# Designing a minibinder against plasma carboxypeptidase B2

The surface covered here, on plasma carboxypeptidase B2 from a euteleost fish, is a strand flanked by helices. It offers backbone hydrogen bonds, hydrophobic side chains and a positively charged rim to a 93-residue minibinder.

Target sequence: MWRKNRSVSKSGNCIGVDLNRNFDANWCTEGASDEPCSEIYCGAFPESEPETQSVAHFLRSHKDSVKLYITIHSYSQMLLFPYSCTSDEAENHNEMLEMVQEAAQKIRRYYRNTYKYGAGAKTIYLAPGGSDDWIYDLGVKYSFTFELQDRGRYGFLLPPSHIARACNEALTALKTIARRVIEKIETPTSSPLTV

Starting binder sequence: SAFLTIVLNDNGELSFRVSDDDDDDSIVAVLSNFDDDDDGKRIVFDQRSSILPPDGTRVLFLDGTVVDDDDDDESSFILALELSKRLVDDDLS

The two are predicted to dock like this:
């Protein structure tokens, strides 16, 4: 599967930037490549790609309104939250962990499929430049990446029932997490000095 | 080639749809408002806006509202949902 966009390098020998490495979140450190022919090429600079610029501009203009960000990718069956770009823990690590744990438990119960979950760097590996880490640092404190089930490297070359199950798993996770986020908004954390 | 999209239906539910070049569209999943662990609450979505950046990445900007069956406990939030180009493009070589 071709994971990069269609941008042609200045040398003309290689095509594409990995958009999941192009956001300004520890951009182009360990887990990305500055070599244009690499499958994980981070681009010439953060937000170098029109696709990234469009998404980043839109999300910046709405960052104070967005309470929950979910980016949906394929392959690996994972429910991830920040950080992927560093092994440091996010401020609200335990809140996000509880949400994905519940979502994974429901997916297992309803569809008998096992999703791994956790902070990206600790669950898989370091992967800088992702949109979820980027928007998290802008202040969207509930940010997740879903990696759906597939049949390998060629995307959705599956029977319709396998595609439907993967999509239902994603919607189950989305519903579970959204309910927990709204509960947090309805009952904001008290200041420790108030008690 | 076939591609995966996320759309809202008339009931404010999210659904996945598979489309191909032959205009053979099919709904492959709909968010269930009534699964066994729903505890009588459901989430209803209304789309505020969307963008299609170059090369097919899609971002939906949604109002999600949690309601009871009686519509008495209404709360809302804003979700930004981004669908990766890989899912949309679905290169079926």
């Amino acid at each position: 599967m071709w994971r990069k966009n269609r941008s042609v390098s200045k040398s003309g020998n290689c095509i594409g930037v990995d958009l999941n490495r192009n956001f300004d979140a520890n951009w182009c450190t360990e887990g990305a490549s500055d070599e244009p022919c690499s499958e994980i090429y981070c681009g010439a600079f953060p937000e170098s790609e029109p696709e990234t610029q469009s998404v980043a501009h839109f999300l910046r203009s709405h960052k104070d309104s967005v309470k929950l960000y979910i980016t949906i990718h394929s392959y690996s069956q994972m429910l991830l939250f920040p950080y992927s770009c560093t092994s440091d823990e996010a401020e609200n690590h335990n809140e996000m962990l509880e949400m994905v744990q519940e979502a994974a438990q429901k997916i297992r119960r309803y569809y008998r499929n096992t999703y791994k979950y956790g902070a990206g760097a600790k669950t898989i590996y370091l992967a800088p430049g992702g949109s979820d880490d980027w928007i998290y640092d802008l202040g969207v404190k509930y940010s997740f990446t879903f990696e759906l089930q597939d049949r390998g490297r060629y995307g959705f070359l599956l029977p319709p029932s396998h595609i439907a199950r993967a999509c239902n798993e994603a919607l189950t996770a989305l519903k579970t997490i959204a309910r927990r986020v709204i509960e947090k908004i309805e009952t904001p954390t008290s200041s420790p000095l108030t008690v | 080639s076939a591609f995966l999209t996320i759309v809202l239906n008339d009931n404010g539910e999210l659904s996945f749809r598979v489309s191909d070049d032959d205009d053979d569209d099919s709904i492959v999943a709909v968010l269930s408002n009534f699964d066994d662990d729903d505890d009588g609450k459901r989430i209803v979505f209304d789309q505020r806006s969307s963008i299609l950046p170059p090369d097919g990445t899609r971002v939906l900007f949604l109002d999600g509202t949690v309601v009871d069956d009686d519509d008495d406990d209404e709360s809302s939030f804003i979700l930004a949902l981004e669908l990766s180009k890989r899912l949309v493009d679905d290169d079926l070589s």

At the start, the binder's sixth strand pairs with target L68 to I72, while an acidic binder loop reaches target R109, K175 and R179. All structures and effects described here come from a prediction model and may not reflect real binding. Each trial makes replacements in the baseline, the best design so far.

## The acidic loop, the tail and strand 4

Trial 1. Does D37G damage predicted binding to the target?

Result: It doesn't; predicted binding is about the same.

In the acidic loop, binder D37 rests against target K106 and forms a salt bridge with target R109. Glycine keeps neither contact, which suggests that this bridge adds little, perhaps because water competes well for exposed charges. The baseline keeps D37.

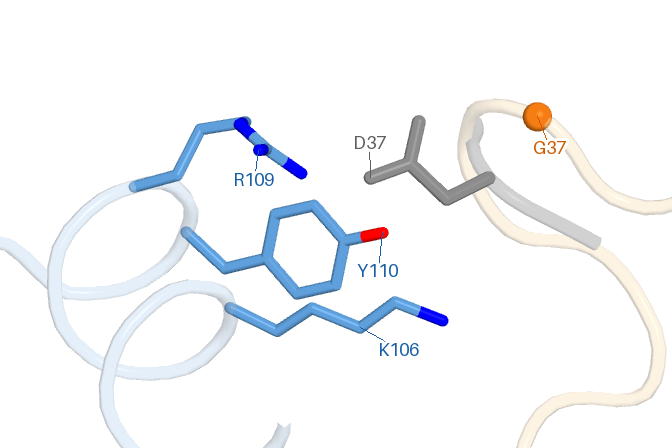
D37G is shown near target K106, R109 and Y110, with the old side chain in gray, the new residue in orange and the target's residues in blue. These views use one predicted model apiece and draw its polar contacts as dashes; a bond that most other predictions lack is treated as absent in the text.

Trial 2. Is L92F expected to make this a better binder?

Result: Yes, it is.

Binder L92, in the tail, has no lasting contact with the target. Phenylalanine lies against target M1, and binder E82 gains a hydrogen bond to target Y69. The broad ring may suit methionine's flexible, nonpolar side chain, though the gain could also be indirect. L92F joins the baseline.

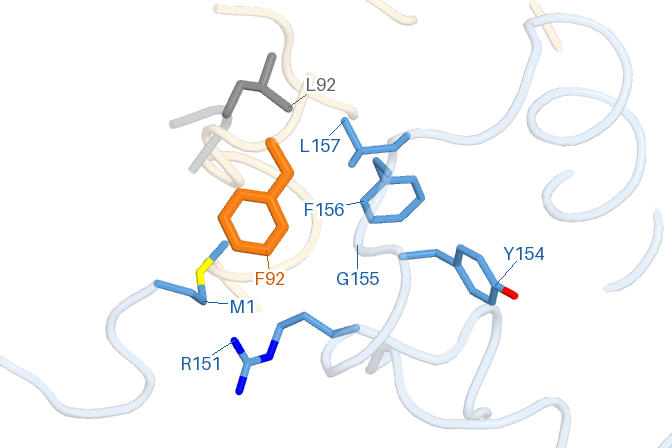
L92F is shown with target M1, R151 and Y154 to L157.

Trial 3. Does the I43V+D89F variant bind less or more avidly than the baseline?

Result: Much less avidly, according to the prediction.

Binder I43, on strand 4, only grazes target K175, A178, R179 and I182, and D89 in the tail has no stable partner. The variant cannot be placed on the target with confidence. Valine shortens one side chain while phenylalanine swaps a charge for a greasy ring, and their effects cannot be separated. Neither is kept.

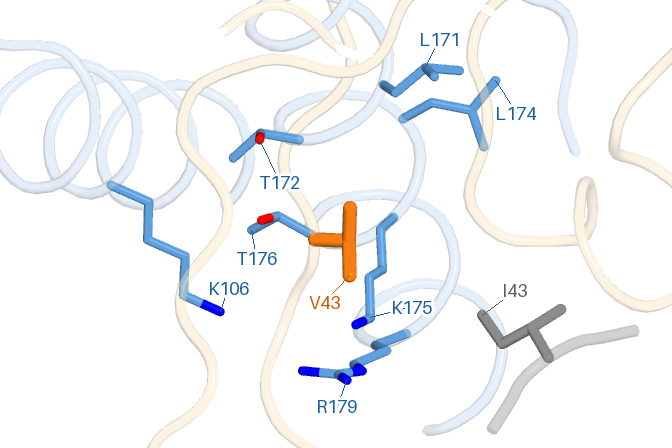
I43V is shown with the variant laid onto the earlier pose, near target L171, L174, K175 and R179.

## The hydrophobic face and its bordering loops

Trial 4. Could you say whether I51L+F77I is a favourable change for binding?

Result: No, it is predicted to be very unfavourable.

Binder I51, on strand 4, sits against target S54, V55 and F58, but leucine retains only F58. On strand 6, binder F77 meets target K67, A178 and I182, whereas isoleucine holds none of them, and the binder adopts another pose. Both replacements are hydrophobic, so shape probably matters at one or both sites. The baseline stands.

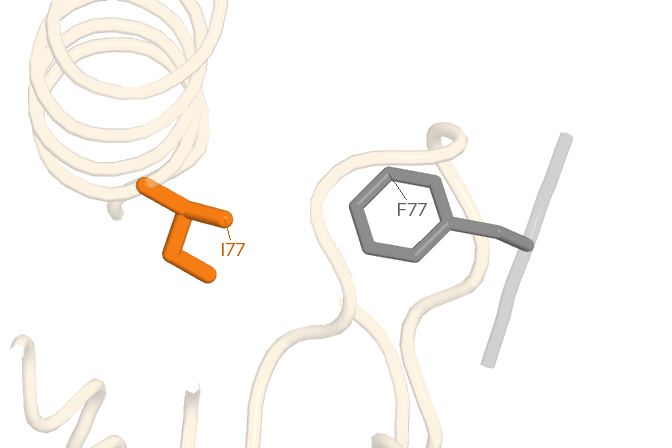
F77I is shown with the old binder laid onto the new pose and no target residue close enough to draw.

Trial 5. Does D35E weaken binding to the target?

Result: It does; predicted binding suffers badly.

Binder D35, in the acidic loop, forms a salt bridge with target K175. Glutamate has the same charge and an extra methylene, yet hardly reaches that lysine. Binder D37 also loses target K106 and R109, although trial 1 suggests those contacts matter little. The loop may need aspartate's exact length, and D35 stays.

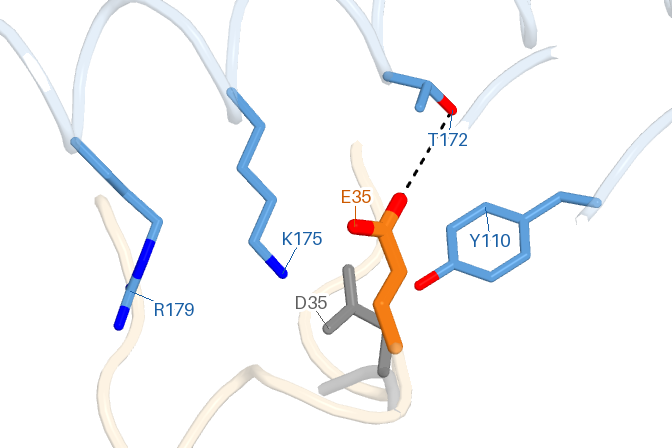
D35E is shown with target Y110, T172, K175 and R179.

Trial 6. Does L81H+L87F make this a better binder?

Result: No, the model makes it a far worse one.

Binder L81, on strand 6, nestles among target I70, I72 and L174, and L87 in the following loop touches target I72 and F156. The variant takes a different pose, where H81 has no lasting contact and F87 just brushes target S74. A polar histidine plausibly fits this hydrophobic patch poorly, but the bulkier F87 may share the blame. Both are discarded.

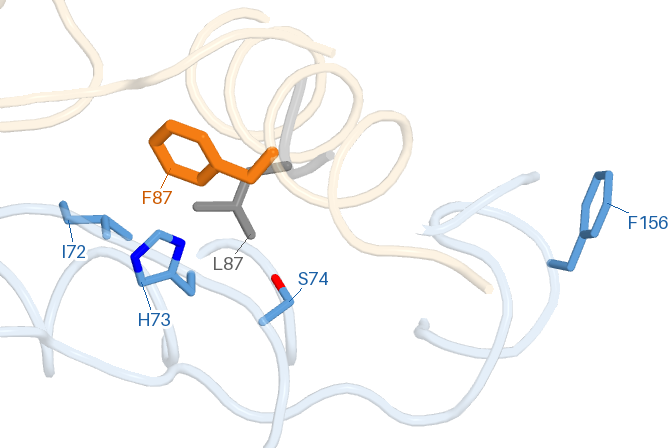
L87F is shown with target I72, H73, S74 and F156.

Trial 7. Is the F61L variant expected to bind less or more avidly than the baseline?

Result: Far less avidly.

Binder F61, on strand 5, lies against target F58, H62 and V66. With leucine there, no reliable pose emerges. Since this replacement comes alone, it points to a need for the ring itself, whose flat face can cover aromatic neighbours better than a smaller, branched side chain. F61 remains.

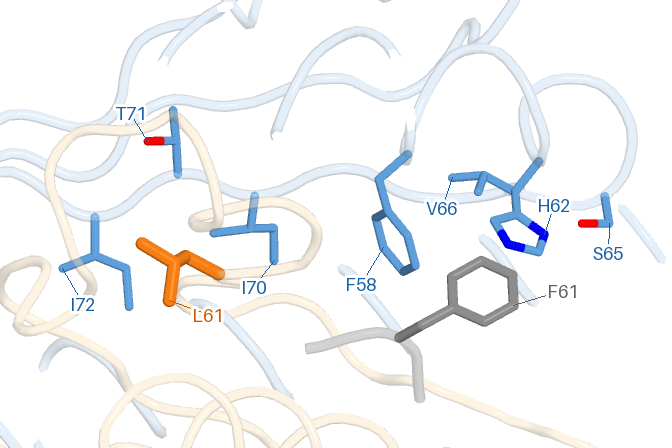
F61L is shown with the variant laid onto the earlier pose, near target F58, H62, S65 and V66.

Trial 8. Would you call P54Q+D91V favourable for binding?

Result: No, it is computed to be strongly unfavourable.

Binder P54, in the loop after strand 4, rests on target E51, while D91 in the tail has no regular contact. The model finds no dependable placement for the variant. Losing proline's rigidity could loosen the loop, though the effect of V91 is unknown. Neither is carried forward.

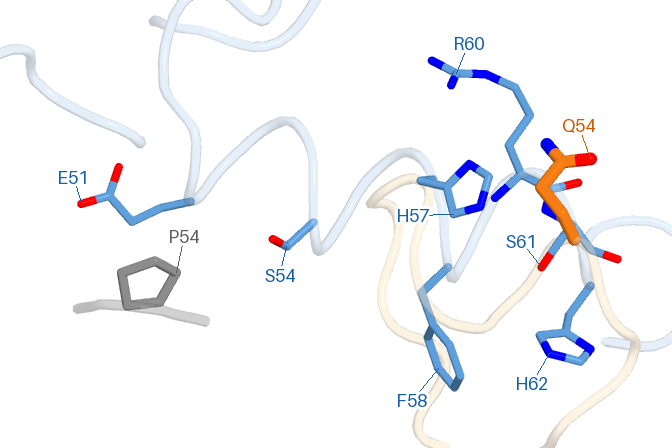
P54Q is shown with the variant laid onto the earlier pose, near target E51, S54, H57 and F58.

Trial 9. Does I43V+P54K harm binding to the target?

Result: It does; modelled binding drops sharply.

Binder I43 lightly touches the target helix bearing K175, and binder P54 meets target E51. Lysine might seem a natural partner for that glutamate, but the variant has no trustworthy pose. Both losing P54 and introducing V43 have now accompanied large setbacks twice, although never as lone replacements. The baseline is unchanged.

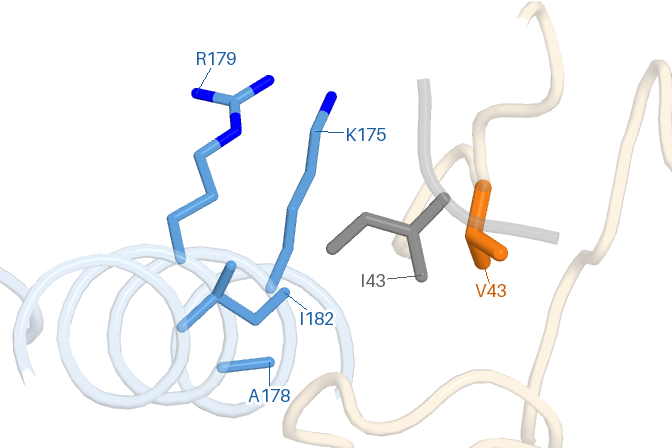
I43V is shown with the variant laid onto the earlier pose, near target K175, A178, R179 and I182.

Trial 10. Is D38V+F92D predicted to make a better binder?

Result: No, a worse one.

Binder D38, in the acidic loop, forms salt bridges with target K175 and R179, which uncharged valine cannot do. In the tail, D92 gives up phenylalanine's contact with target M1, and the hydrogen bond from binder E82 to target Y69 disappears. Either replacement could account for the decline, and neither is kept.

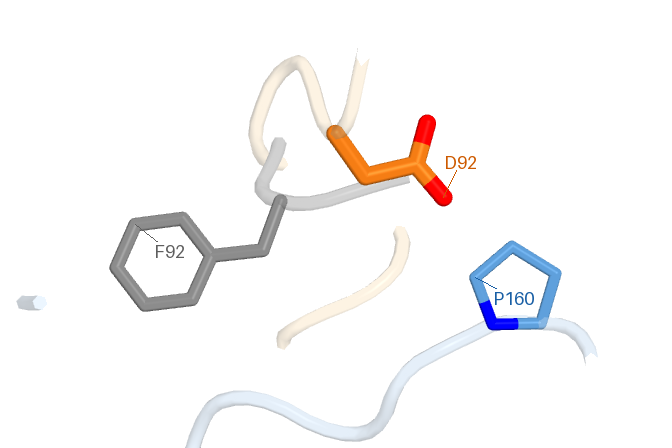
F92D is shown with the old binder laid onto the new pose, near target P160.

## The paired strand and the neighbouring helices

Trial 11. Does the S75T+L83G variant bind less or more avidly than the baseline?

Result: Less avidly, in the prediction.

Both positions lie on strand 6. Threonine preserves binder S75's hydrogen bond to target E186 and adds contact with target I182. Glycine nearly abolishes binder L83's contact with target I72, and binder E82 loses its bond to target Y69. Glycine, which also tends to destabilize strands, is the likelier cause, but it is not tested alone. Both are dropped.

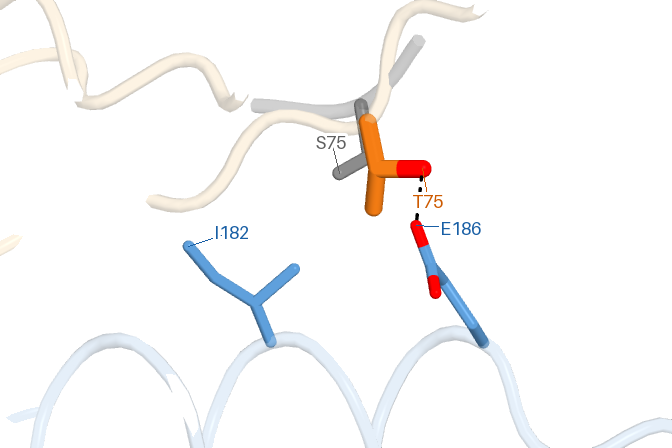
S75T is shown with target I182 and E186.

Trial 12. Can you tell whether A80V is favourable for binding?

Result: It is expected to be unfavourable.

Binder A80, in the middle of strand 6, touches target V66 and makes backbone hydrogen bonds with target L68 and I70. Valine keeps these and also reaches target L59 and Y69. However, binder S49 loses target F58, and binder P53 loses target E51 and S54. The added bulk may nudge neighbouring parts out of place, so alanine stays.

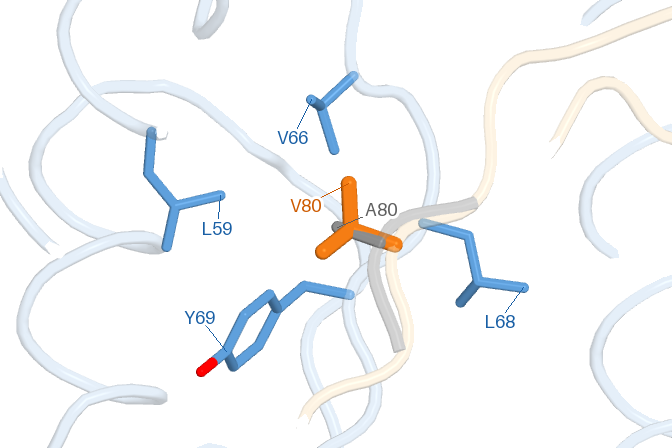
A80V is shown with target L59, V66, L68 and Y69.

Trial 13. Does K41V+L79F damage binding to the target?

Result: It does; predicted binding suffers greatly.

Binder K41, in the loop before strand 4, only skims target R179, while L79 on strand 6 fits against target L68 and I70. The variant yields no convincing pose. Phenylalanine may crowd the paired strands, or valine may disturb the loop. The baseline keeps both original residues.

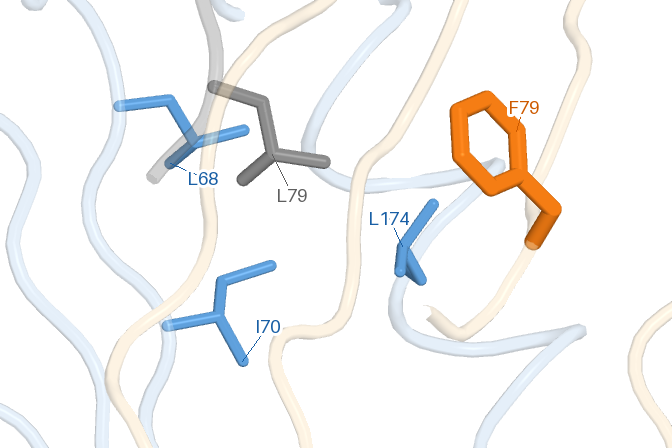
L79F is shown with the variant laid onto the earlier pose, near target L68, I70 and L174.

Trial 14. Does E82L make this a better binder?

Result: No, the prediction is for a worse one.

On strand 6, binder E82 hydrogen-bonds to target Y69 and T71, and its backbone pairs with target I70 and I72. With leucine the pose changes and even those backbone bonds vanish. The carboxylate may help align the strands by engaging hydroxyl groups, which leucine cannot do. E82 is retained.

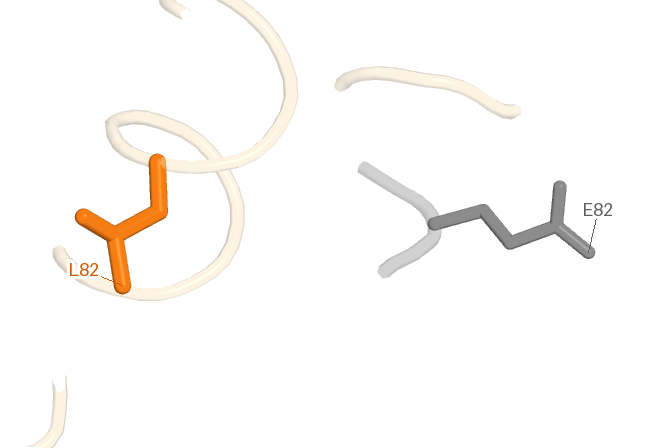
E82L is shown with the old binder laid onto the new pose and no target residue near enough to draw.

Trial 15. Is the E74D variant modelled to bind less or more avidly than the baseline?

Result: Less avidly.

Binder E74, on strand 6, has only a faint contact with target E186, and aspartate has no consistent one. Elsewhere, binder D37 loses target K106 and binder S49 loses target F58, while other contacts form. These scattered shifts do not clearly explain the outcome. E74 stays.

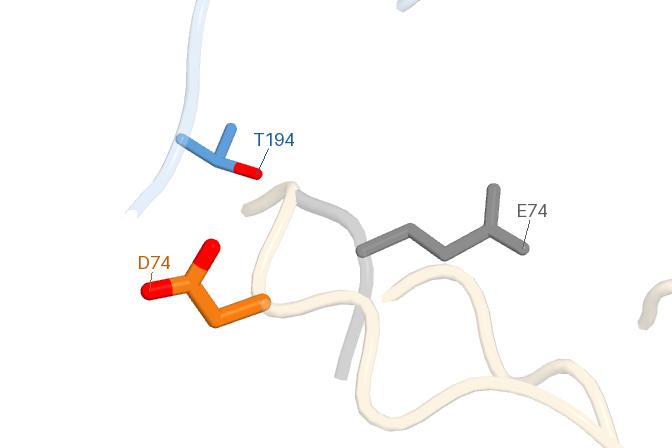
E74D is shown with target T194.

Trial 16. Could you say whether I43L+P53A is favourable for binding?

Result: Yes, it is predicted to be highly favourable.

On strand 4, binder L43 settles against target K175, which isoleucine only grazed. Binder A53 touches target E51 and S54 more lightly than proline did. Binder D38 and K41 gain backbone-mediated hydrogen bonds with target R179, and binder P54 reaches target P50, though binder E82 loses its bond to target Y69. Leucine may better suit the lysine's nonpolar stem, and alanine may relax the strand, but neither can be credited alone. Both enter the baseline.

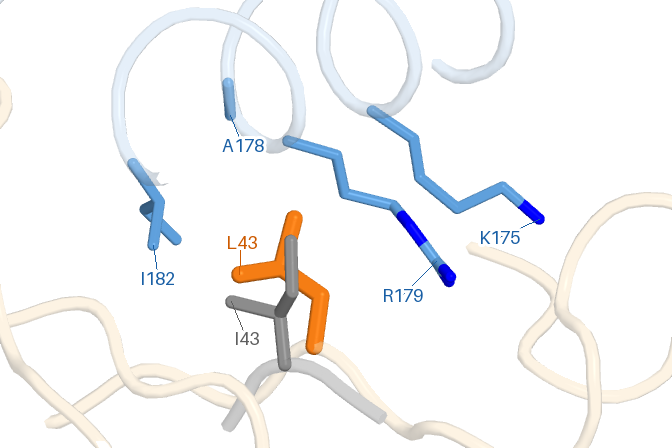
I43L is shown with target K175, A178, R179 and I182.

## The whole interface

The best design carries I43L+P53A+L92F. It is predicted to bind far better than the starting design, with a confidently modelled interface, although binder F92 no longer shows a steady contact with target M1.

Final binder sequence: SAFLTIVLNDNGELSFRVSDDDDDDSIVAVLSNFDDDDDGKRLVFDQRSSILAPDGTRVLFLDGTVVDDDDDDESSFILALELSKRLVDDDFS

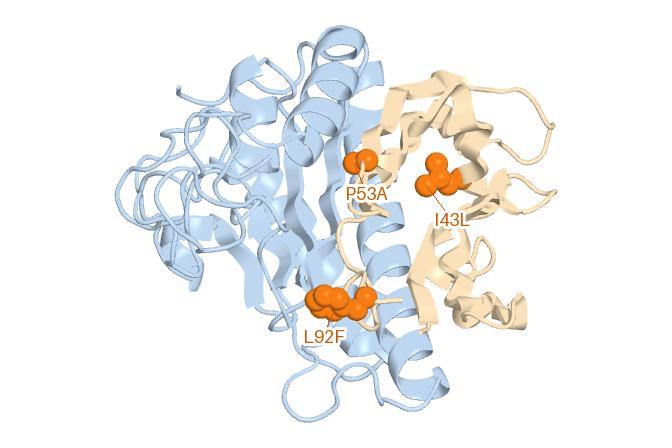
The final complex is shown with the target in pale blue, the binder in pale orange and the side chains that differ from the start as orange spheres.

The predictions favor a binder strand paired with target L68 to I72, with a small alanine at binder position 80 and a hydrogen-bonding glutamate at 82. Around these they favor aromatic F61 against target F58 and H62 and, on evidence from paired replacements, I51, F77 and leucines at 79, 81 and 83.

At the target's basic rim, they favor short acidic side chains at binder 35 and probably 38, facing target K175 and R179, while the charge at 37 appears dispensable. They also favor L43 together with A53, phenylalanine at 92, glutamate at 74 and, tentatively, proline at 54.

The predictions argue against adding bulk at binder 80, removing the ring at 61, lengthening D35 or making 82 nonpolar. Valine at 43 and polar residues in the hydrophobic patch also look risky. Throughout, preserving charge or hydrophobicity is not enough if the side chain's shape no longer fits.